A binder for this site on a gammaproteobacterial host attachment protein had to cover a chemically mixed surface. A helix rich in alanine, with lysine and histidine among its small side chains, lay beside greasy strand residues and loops containing serine. The problem was to bury the nonpolar parts without leaving polar groups short of partners.

The target sequence was: MNSAESLSQKSYWVVVADESRAIVYTRDTKRSSLSELFELENPVARQKTSSQISDRGGRSFDSHGQGRHTMTREKTDPKKHAAVAFAKEIAGKIAAAKHAGSCRDYSLVAAPRFLGVLRDALETAGHADALQTIDKDMVGQDTTAIETLLNKS

The starting binder, a helical miniprotein of 81 residues, was: SMIEELERLIEEMKRAGEEGDYEKLLEKYREAEALLDEMVRNGLRDEAERIVRRYMREFKNMFVADFLFVLLMKLRQARNQ

Predicted starting complex, target first:
Amino acid sequence: MNSAESLSQKSYWVVVADESRAIVYTRDTKRSSLSELFELENPVARQKTSSQISDRGGRSFDSHGQGRHTMTREKTDPKKHAAVAFAKEIAGKIAAAKHAGSCRDYSLVAAPRFLGVLRDALETAGHADALQTIDKDMVGQDTTAIETLLNKS
Amino acid sequence: SMIEELERLIEEMKRAGEEGDYEKLLEKYREAEALLDEMVRNGLRDEAERIVRRYMREFKNMFVADFLFVLLMKLRQARNQ
């Protein structure tokens, strides 16, 4: 009976995310300690403006006179597209885990601007409401700080 | 063998996902989960993990890949026990 708990046991997932990273933790109860399960990185965010730093670096002759034509990123809005794709990746894993029975319920702790995109992706995937939703960017924070925030309910 | 059975179940999950047969995918997933439990108990956890990782890479961007990811996470958690 309890011998099967290692692979069939459900846990609570806590997704801590911003547009660049998501760290998914698990806990055995709604108040137990968080253990990191996995981390995802947005590949476009990793590339960031490193290739655009030359635009900012001012080494070129144009740093003083030539405009920031590479600012066309705003016109194409590539960061918005990347954030949506990243949110869909996170949502897919949550959805699979919920359907497979390994994720009992999940909570979202995410930067305000990313939280909406993430919730939209989860709703599109047809999966249940989050147990808790907190609009704070806690990526990289100690798990104790995240636990304190979650446990204030 | 357990290895051959695991691979067959994973292929069935892939096929069910391609056909949009969500219920069949979950049925095969649960069979694979039970087999992985057995493989872990028989000292084949590392072998099972290698197989799941290989199929996850092979089926990258397919619907089934997220379910294989969930199995991988369970296998990694079993390693810590």

All structures here were computed, and every gain, loss or tie in binding was an estimate rather than a measurement.

At the outset, the binder's fourth helix lay across the target's helix, from Gly92 to His99, and reached strand residues Leu37 and Phe38. Its second helix touched the target's His99 and Ala100. Each design was built on and compared with the incumbent, the best sequence so far.

The first design combined E33D and Q77A. The binder's Glu33, in the second helix, had made no steady contact, while Gln77, in the fourth, had rested on the target's Leu37. The pair was predicted to compromise affinity, and no reliable bound structure emerged. Shortening Gln77 may have uncovered Leu37, although the effect of E33D could not be separated out.

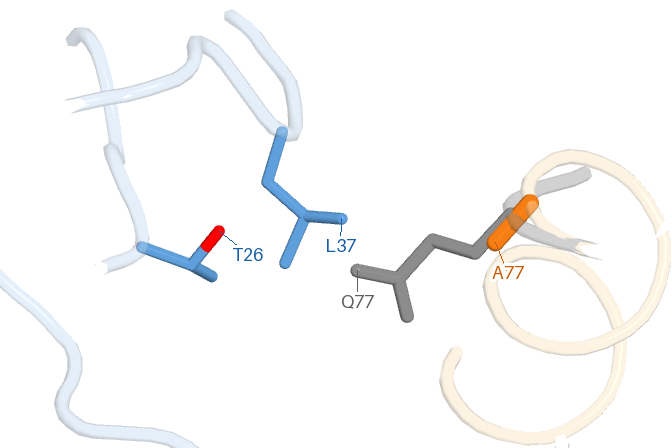
Q77A laid onto the earlier pose near target Thr26 and Leu37, with the old side chain gray, the new one orange and target residues blue. Throughout, dashed lines are the polar contacts of just the one model drawn; the text follows the consensus of the predictions, so the two can differ.

R76F replaced a fourth-helix arginine that had only grazed the target's Leu37. The variant was modelled to bind much like the incumbent, which stayed. The binder shifted, and Phe76 packed against the target's Gly58, Arg59 and Phe61, with a backbone hydrogen bond to Arg59. Binder Phe69 and Leu72 also reached Phe61, and Arg53 bonded to the Gly58 backbone. These extra contacts apparently amounted to a different fit of similar quality.

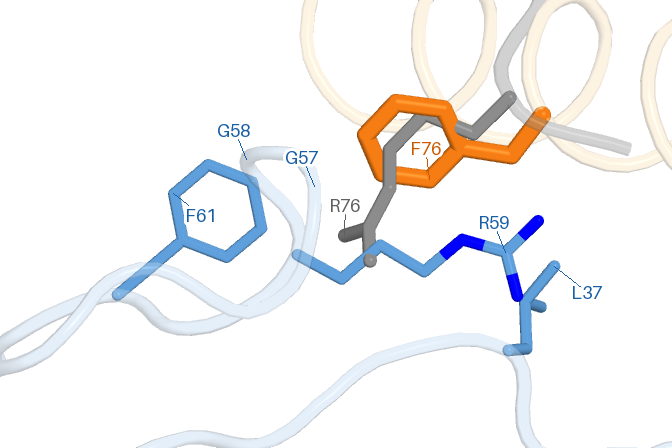
R76F near target Gly58, Arg59 and Phe61, with the old binder laid onto the new pose.

V70L lengthened a fourth-helix valine that had sat on the target's Ala96 and Ala97. The variant showed far poorer predicted binding and could not be placed with confidence. Leucine is just as greasy, so shape was the likely problem: alanines let a neighbouring helix come very close, and a longer side chain could prop the two apart.

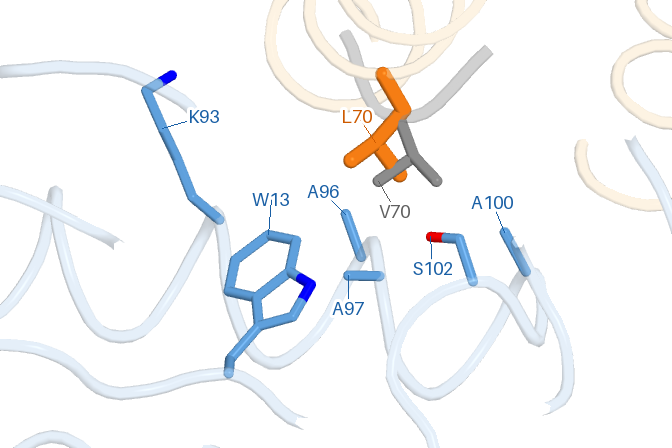
V70L beside target Lys93, Ala96, Ala97 and Ala100.

V70K put lysine at the same position over the target's two alanines. The computed verdict was greatly reduced binding, again without a trustworthy pose. Lysine probably shared leucine's excess length, and it also brought a charge to a nonpolar spot near the target's Lys93.

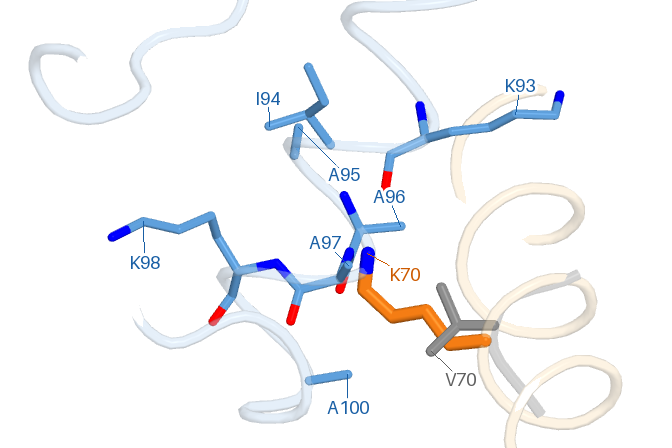
V70K laid onto the earlier pose, beside target Lys93, Ala96 and Ala97.

The next design carried E23D, D37A and F67Y. The binder's Glu23 and Asp37, both in the second helix, had lacked steady contacts, and Phe67, in the fourth, had packed on the target's Ala96 and His99. This design was expected to associate far more readily and became the incumbent. Tyr67 kept the ring's packing and added a hydrogen bond to His99, Ala37 met the target's Leu7, and Asp23 stayed out of contact. A partner for histidine and a nonpolar neighbour for leucine both made chemical sense, but no single substitution could claim the gain.

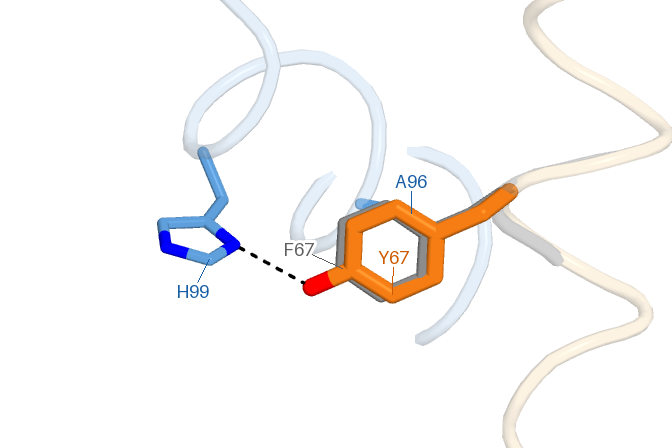
F67Y beside target Ala96 and His99.

F69L and R76K came together in the fourth helix. Phe69 had packed on the target's Phe38 and Lys93, and Arg76 had brushed Leu37. The pair sharply compromised predicted affinity. Both new residues kept the old partners, and binder Lys74 gained the target's Ser102, but Val70 lost Ala96. Leucine may have filled the space less well than a flat ring and unsettled its neighbour, though R76K could have contributed.

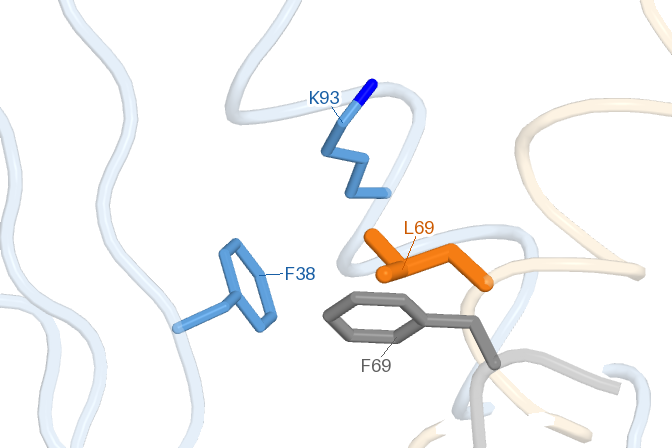
F69L beside target Phe38 and Lys93.

K74M changed a fourth-helix lysine that had packed on the target's Leu7 and hydrogen bonded to its backbone. The variant was computed to bind more loosely. Met74 touched Ser8 instead and made neither of the old interactions. Methionine kept most of lysine's length without its polar tip, perhaps leaving bulk against the loop with nothing to pay for it.

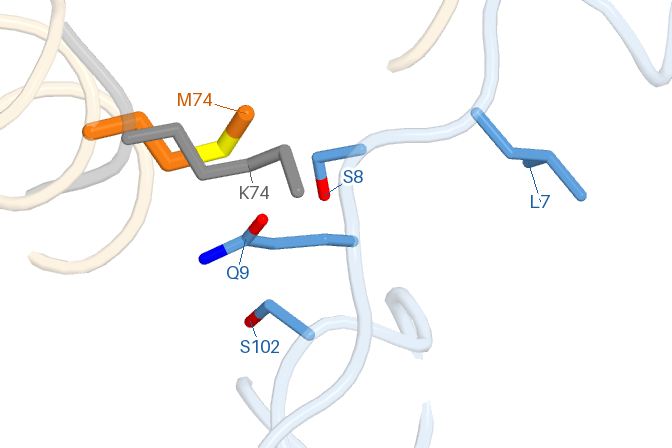
K74M near target Leu7, Ser8 and Ser102.

M73I altered the fourth-helix residue lying on the target's Leu37 and Phe38. The variant showed better predicted binding and became the incumbent. Ile73 kept both partners, and binder Phe69 now also reached the target's Leu40. Branched and less flexible than methionine, isoleucine probably fitted the strand more snugly and had less freedom to lose on binding.

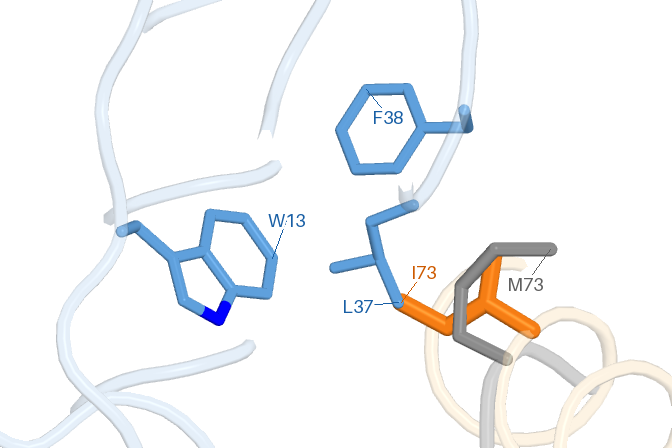
M73I beside target Trp13, Leu37 and Phe38.

A37S was paired with R53E. In this incumbent's model, neither the binder's Ala37 nor Arg53, in the third helix, held a steady contact. The computed verdict was essentially unchanged binding, so neither was kept. Ser37 skimmed the target's Ser3, Ala4 and Leu7, while Glu53 made no steady contact. Binder Lys74 gained Ser102 and Phe69 lost Leu40. A small polar residue seemed tolerable at this edge.

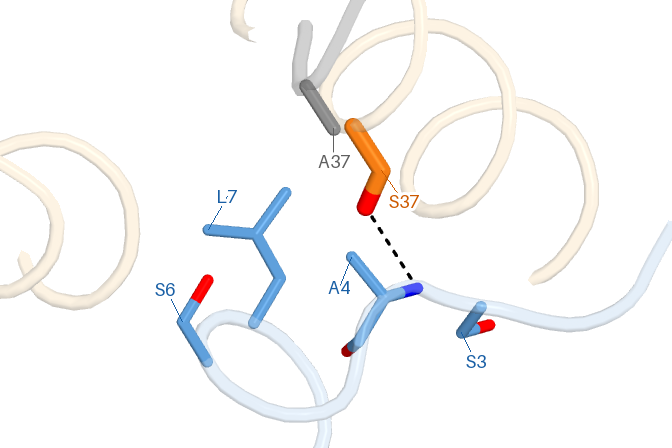
A37S near target Ser3, Ala4, Ser6 and Leu7.

Y22N, E33W and A34L all fell in the second helix. Tyr22 had lightly touched the target's His99, Glu33 had grazed Ser6 and Leu7, and Ala34 had no steady partner. Together they were predicted to leave affinity about the same, and the incumbent stood. The pose moved and binder Lys74 lost Leu7. Asn22 still only brushed His99, and neither Trp33 nor Leu34 settled on the target, so the added hydrophobic bulk presumably had nothing to bury.

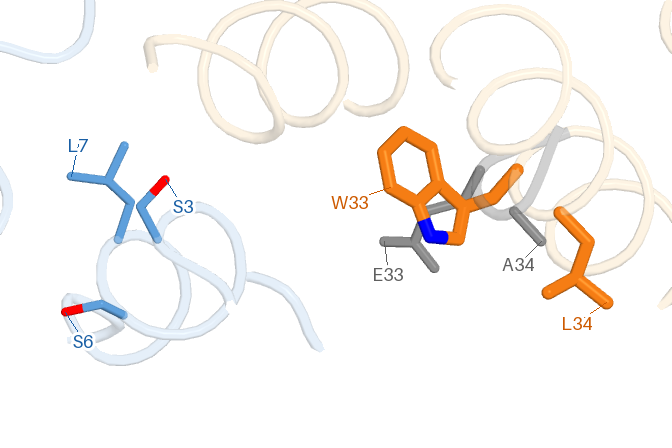
E33W and A34L near target Ser3, Ser6 and Leu7.

I73S and K74T changed neighbours that had packed on the target's Leu37 and Phe38, and on its Leu7, respectively. The design was expected to associate far less readily, and its placement was uncertain. Serine was probably too small and polar to cover the greasy strand, although threonine's share of the loss was unknown.

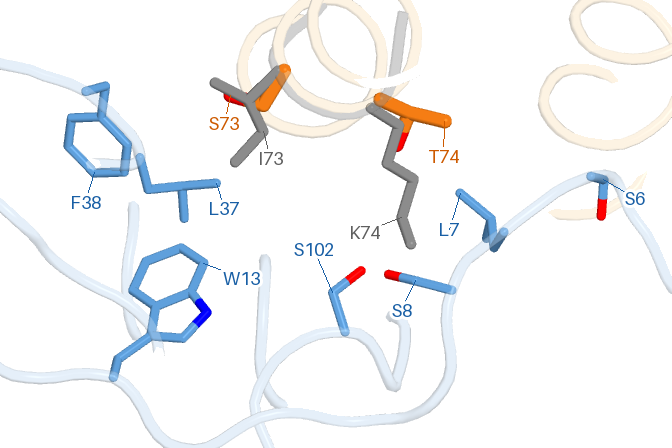
I73S and K74T laid onto the earlier pose, near target Leu7, Leu37 and Phe38.

Y29G removed a second-helix ring that had rested on the target's Ala100. Modelled affinity fell. Gly29 made no steady contact, and the binder slid: Tyr67 moved from Ala96 to Ala100 and lost its hydrogen bond to His99, while Phe69 left Leu40. New contacts from binder Phe63 to Ala96 and from Lys74 to the Ala100 backbone did not compensate. Tyr29 had probably braced the pose, and glycine may also have loosened the helix.

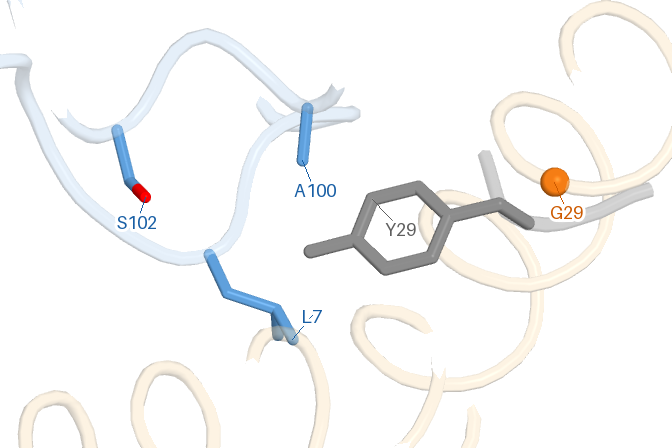
Y29G near target Leu7, Ala100 and Ser102.

Y67M and F69Y changed two fourth-helix rings. Tyr67 had packed on the target's Ala96 and His99 and hydrogen bonded to the latter, while Phe69 had touched Phe38, Leu40 and Lys93. The variant was predicted to bind more loosely. Met67 extended its packing to Ala100 but lacked the hydrogen bond, Tyr69 lost Leu40, and binder Asp66 no longer packed on Lys93. Binder Tyr22 gained a backbone hydrogen bond with His99, and Phe63 met Ala95 and Ala96. Either the hydroxyl lost at 67 or the one added near the greasy strand could have been costly.

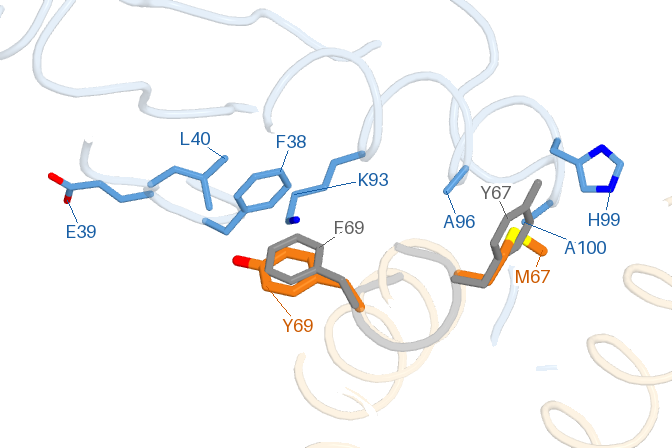
Y67M and F69Y near target Phe38, Leu40, Lys93, Ala96 and His99.

R45L accompanied K74A. The binder's Arg45, in the third helix, had no steady contact, and Lys74 had packed on the target's Leu7. This design showed better computed binding and became the incumbent. Ala74 touched both Leu7 and Ser8, and binder Leu36 also reached Leu7, although Phe69 lost Leu40. Leu45 stayed off the target. A short side chain at 74 may have let the loop settle closer, which would fit the result with methionine, but an indirect effect of R45L remained possible.

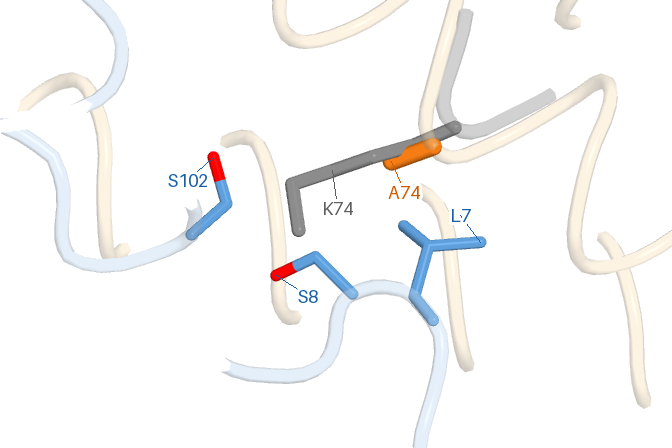
K74A beside target Leu7, Ser8 and Ser102.

Q81N shortened the binder's terminal residue, which had no steady contact. The predicted verdict was unchanged binding, and it was not carried forward. Asn81 likewise found no partner, as might be expected of a similar amide on a loose end.

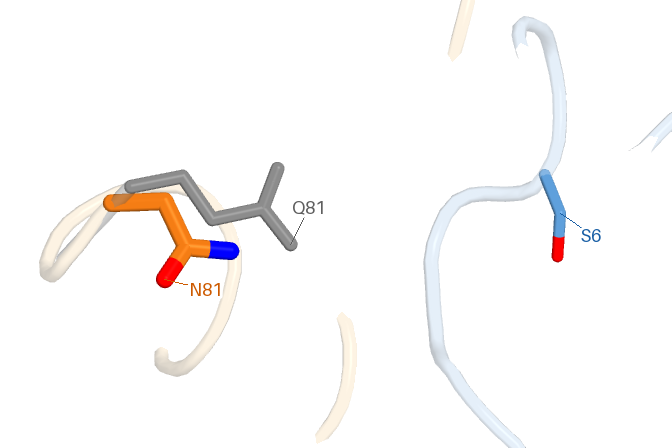
Q81N with target Ser6.

D66E, F69M and A74K were made together along the fourth helix. Asp66 had packed on the target's Gly92 and Lys93 and formed a salt bridge with the lysine. Phe69 had touched Phe38 and Lys93, and Ala74 had met Leu7 and Ser8. The design was expected to associate much less readily and gave no dependable pose. A longer acid, a missing ring and renewed bulk at the loop could each have spoiled the fit.

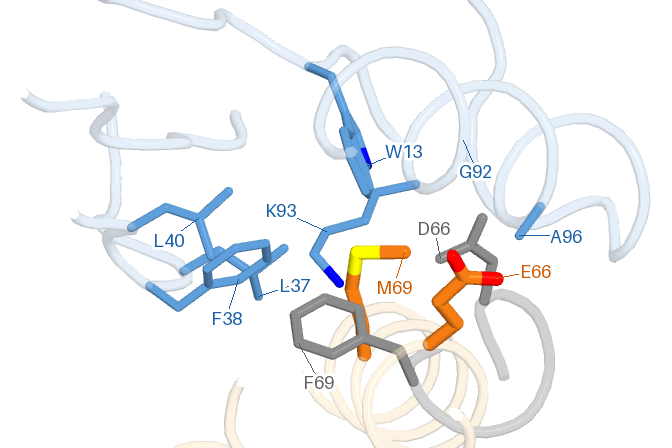
D66E and F69M near target Phe38, Leu40, Gly92 and Lys93.

A37D and I73M restored two starting residues. The binder's Ala37 had packed on the target's Leu7, and Ile73 on its Leu37 and Phe38. The pair compromised predicted affinity. Met73 kept the same partners, while Asp37 touched Ser3 and Leu7 and hydrogen bonded to Ser6. The loss agreed with the earlier preference for isoleucine, so the aspartate's own effect was unclear; its new bond did not rescue the pair.

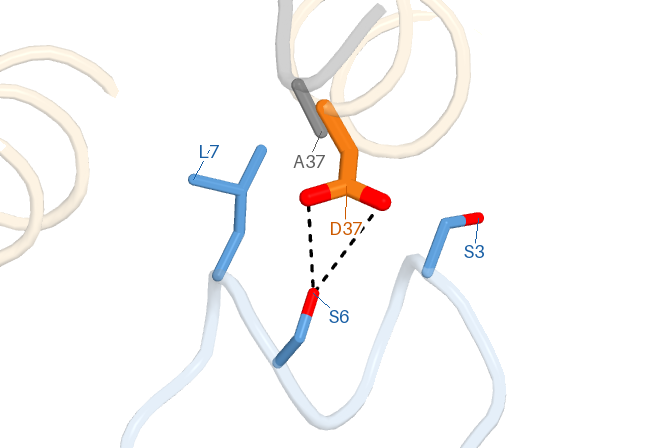
A37D beside target Ser3, Ser6 and Leu7.

R41K was combined with F69D. The binder's Arg41, in the second helix, had grazed the target's Glu5, and Phe69 had packed on Phe38 and Lys93. The variant was modelled to bind far more loosely. Lys41 had no steady contact, and Asp69 formed a salt bridge with Lys93 but lost Phe38. An ion pair, which must compete with water, was probably a poor trade for aromatic packing, though F69D was not tested alone.

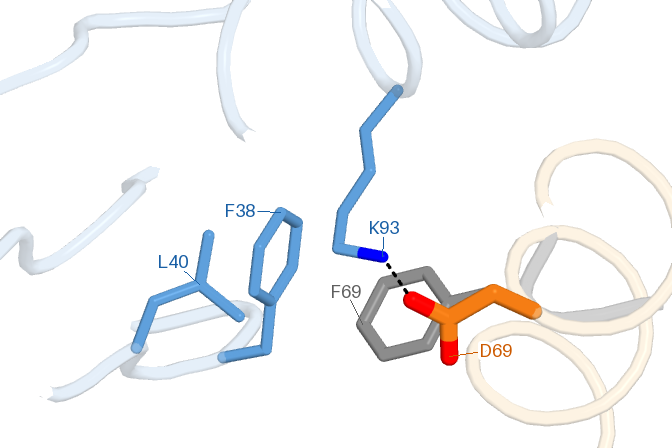
F69D beside target Phe38, Leu40 and Lys93.

L26F enlarged a second-helix leucine that had packed on the target's His99. The variant showed poorer predicted binding, even though Phe26 kept His99 and added Ala100. The contacts did not explain the loss; crowding by the rigid ring was one possibility.

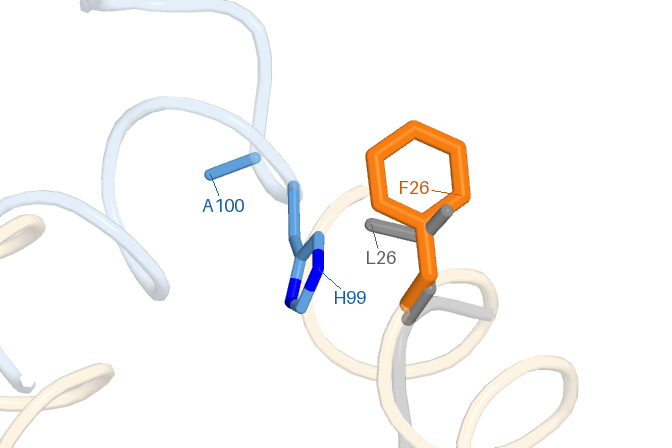
L26F beside target His99 and Ala100.

The best design overall was therefore the incumbent made by R45L and K74A, which also carried E23D, D37A, F67Y and M73I. It had a confidently modelled interface and was predicted to bind far better than the starting binder.

Its sequence was: SMIEELERLIEEMKRAGEEGDYDKLLEKYREAEALLAEMVRNGLLDEAERIVRRYMREFKNMFVADYLFVLLIALRQARNQ

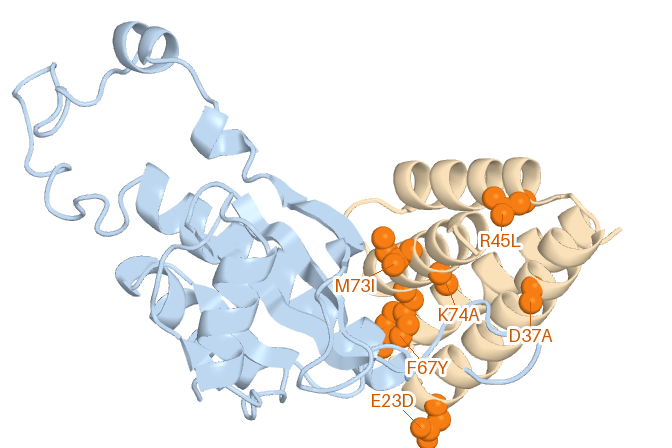
The whole final complex, with the target pale blue, the binder pale orange and side chains that differ from the start shown as orange spheres.

Against the target's helix, the predictions favored a compact valine at binder position 70, over Ala96 and Ala97, with Leu26 on His99 and Tyr29 on Ala100. The preferred design also had Tyr67 packing on and hydrogen bonding to His99, and Asp66 pairing with Lys93, though neither position was varied alone.

Against the target's strand, they favored nonpolar cover: isoleucine over methionine at binder position 73, and phenylalanine at 69, where every design with a replacement fared worse, always alongside other substitutions. Gln77 completed the contact with the target's Leu37. At the loop, they leaned toward small residues at binder positions 37 and 74, which surrounded the target's Leu7 together with Glu33, Leu36 and Leu75, while Glu33 hydrogen bonded to Ser8.

The changes to avoid, by these predictions, were longer or charged side chains at 70, a ring at 26, glycine at 29 and methionine at 74, and probably also small polar residues at 69 or 73. Added hydrogen bonds and salt bridges did not by themselves raise computed affinity, and the favored designs were those that preserved close nonpolar packing.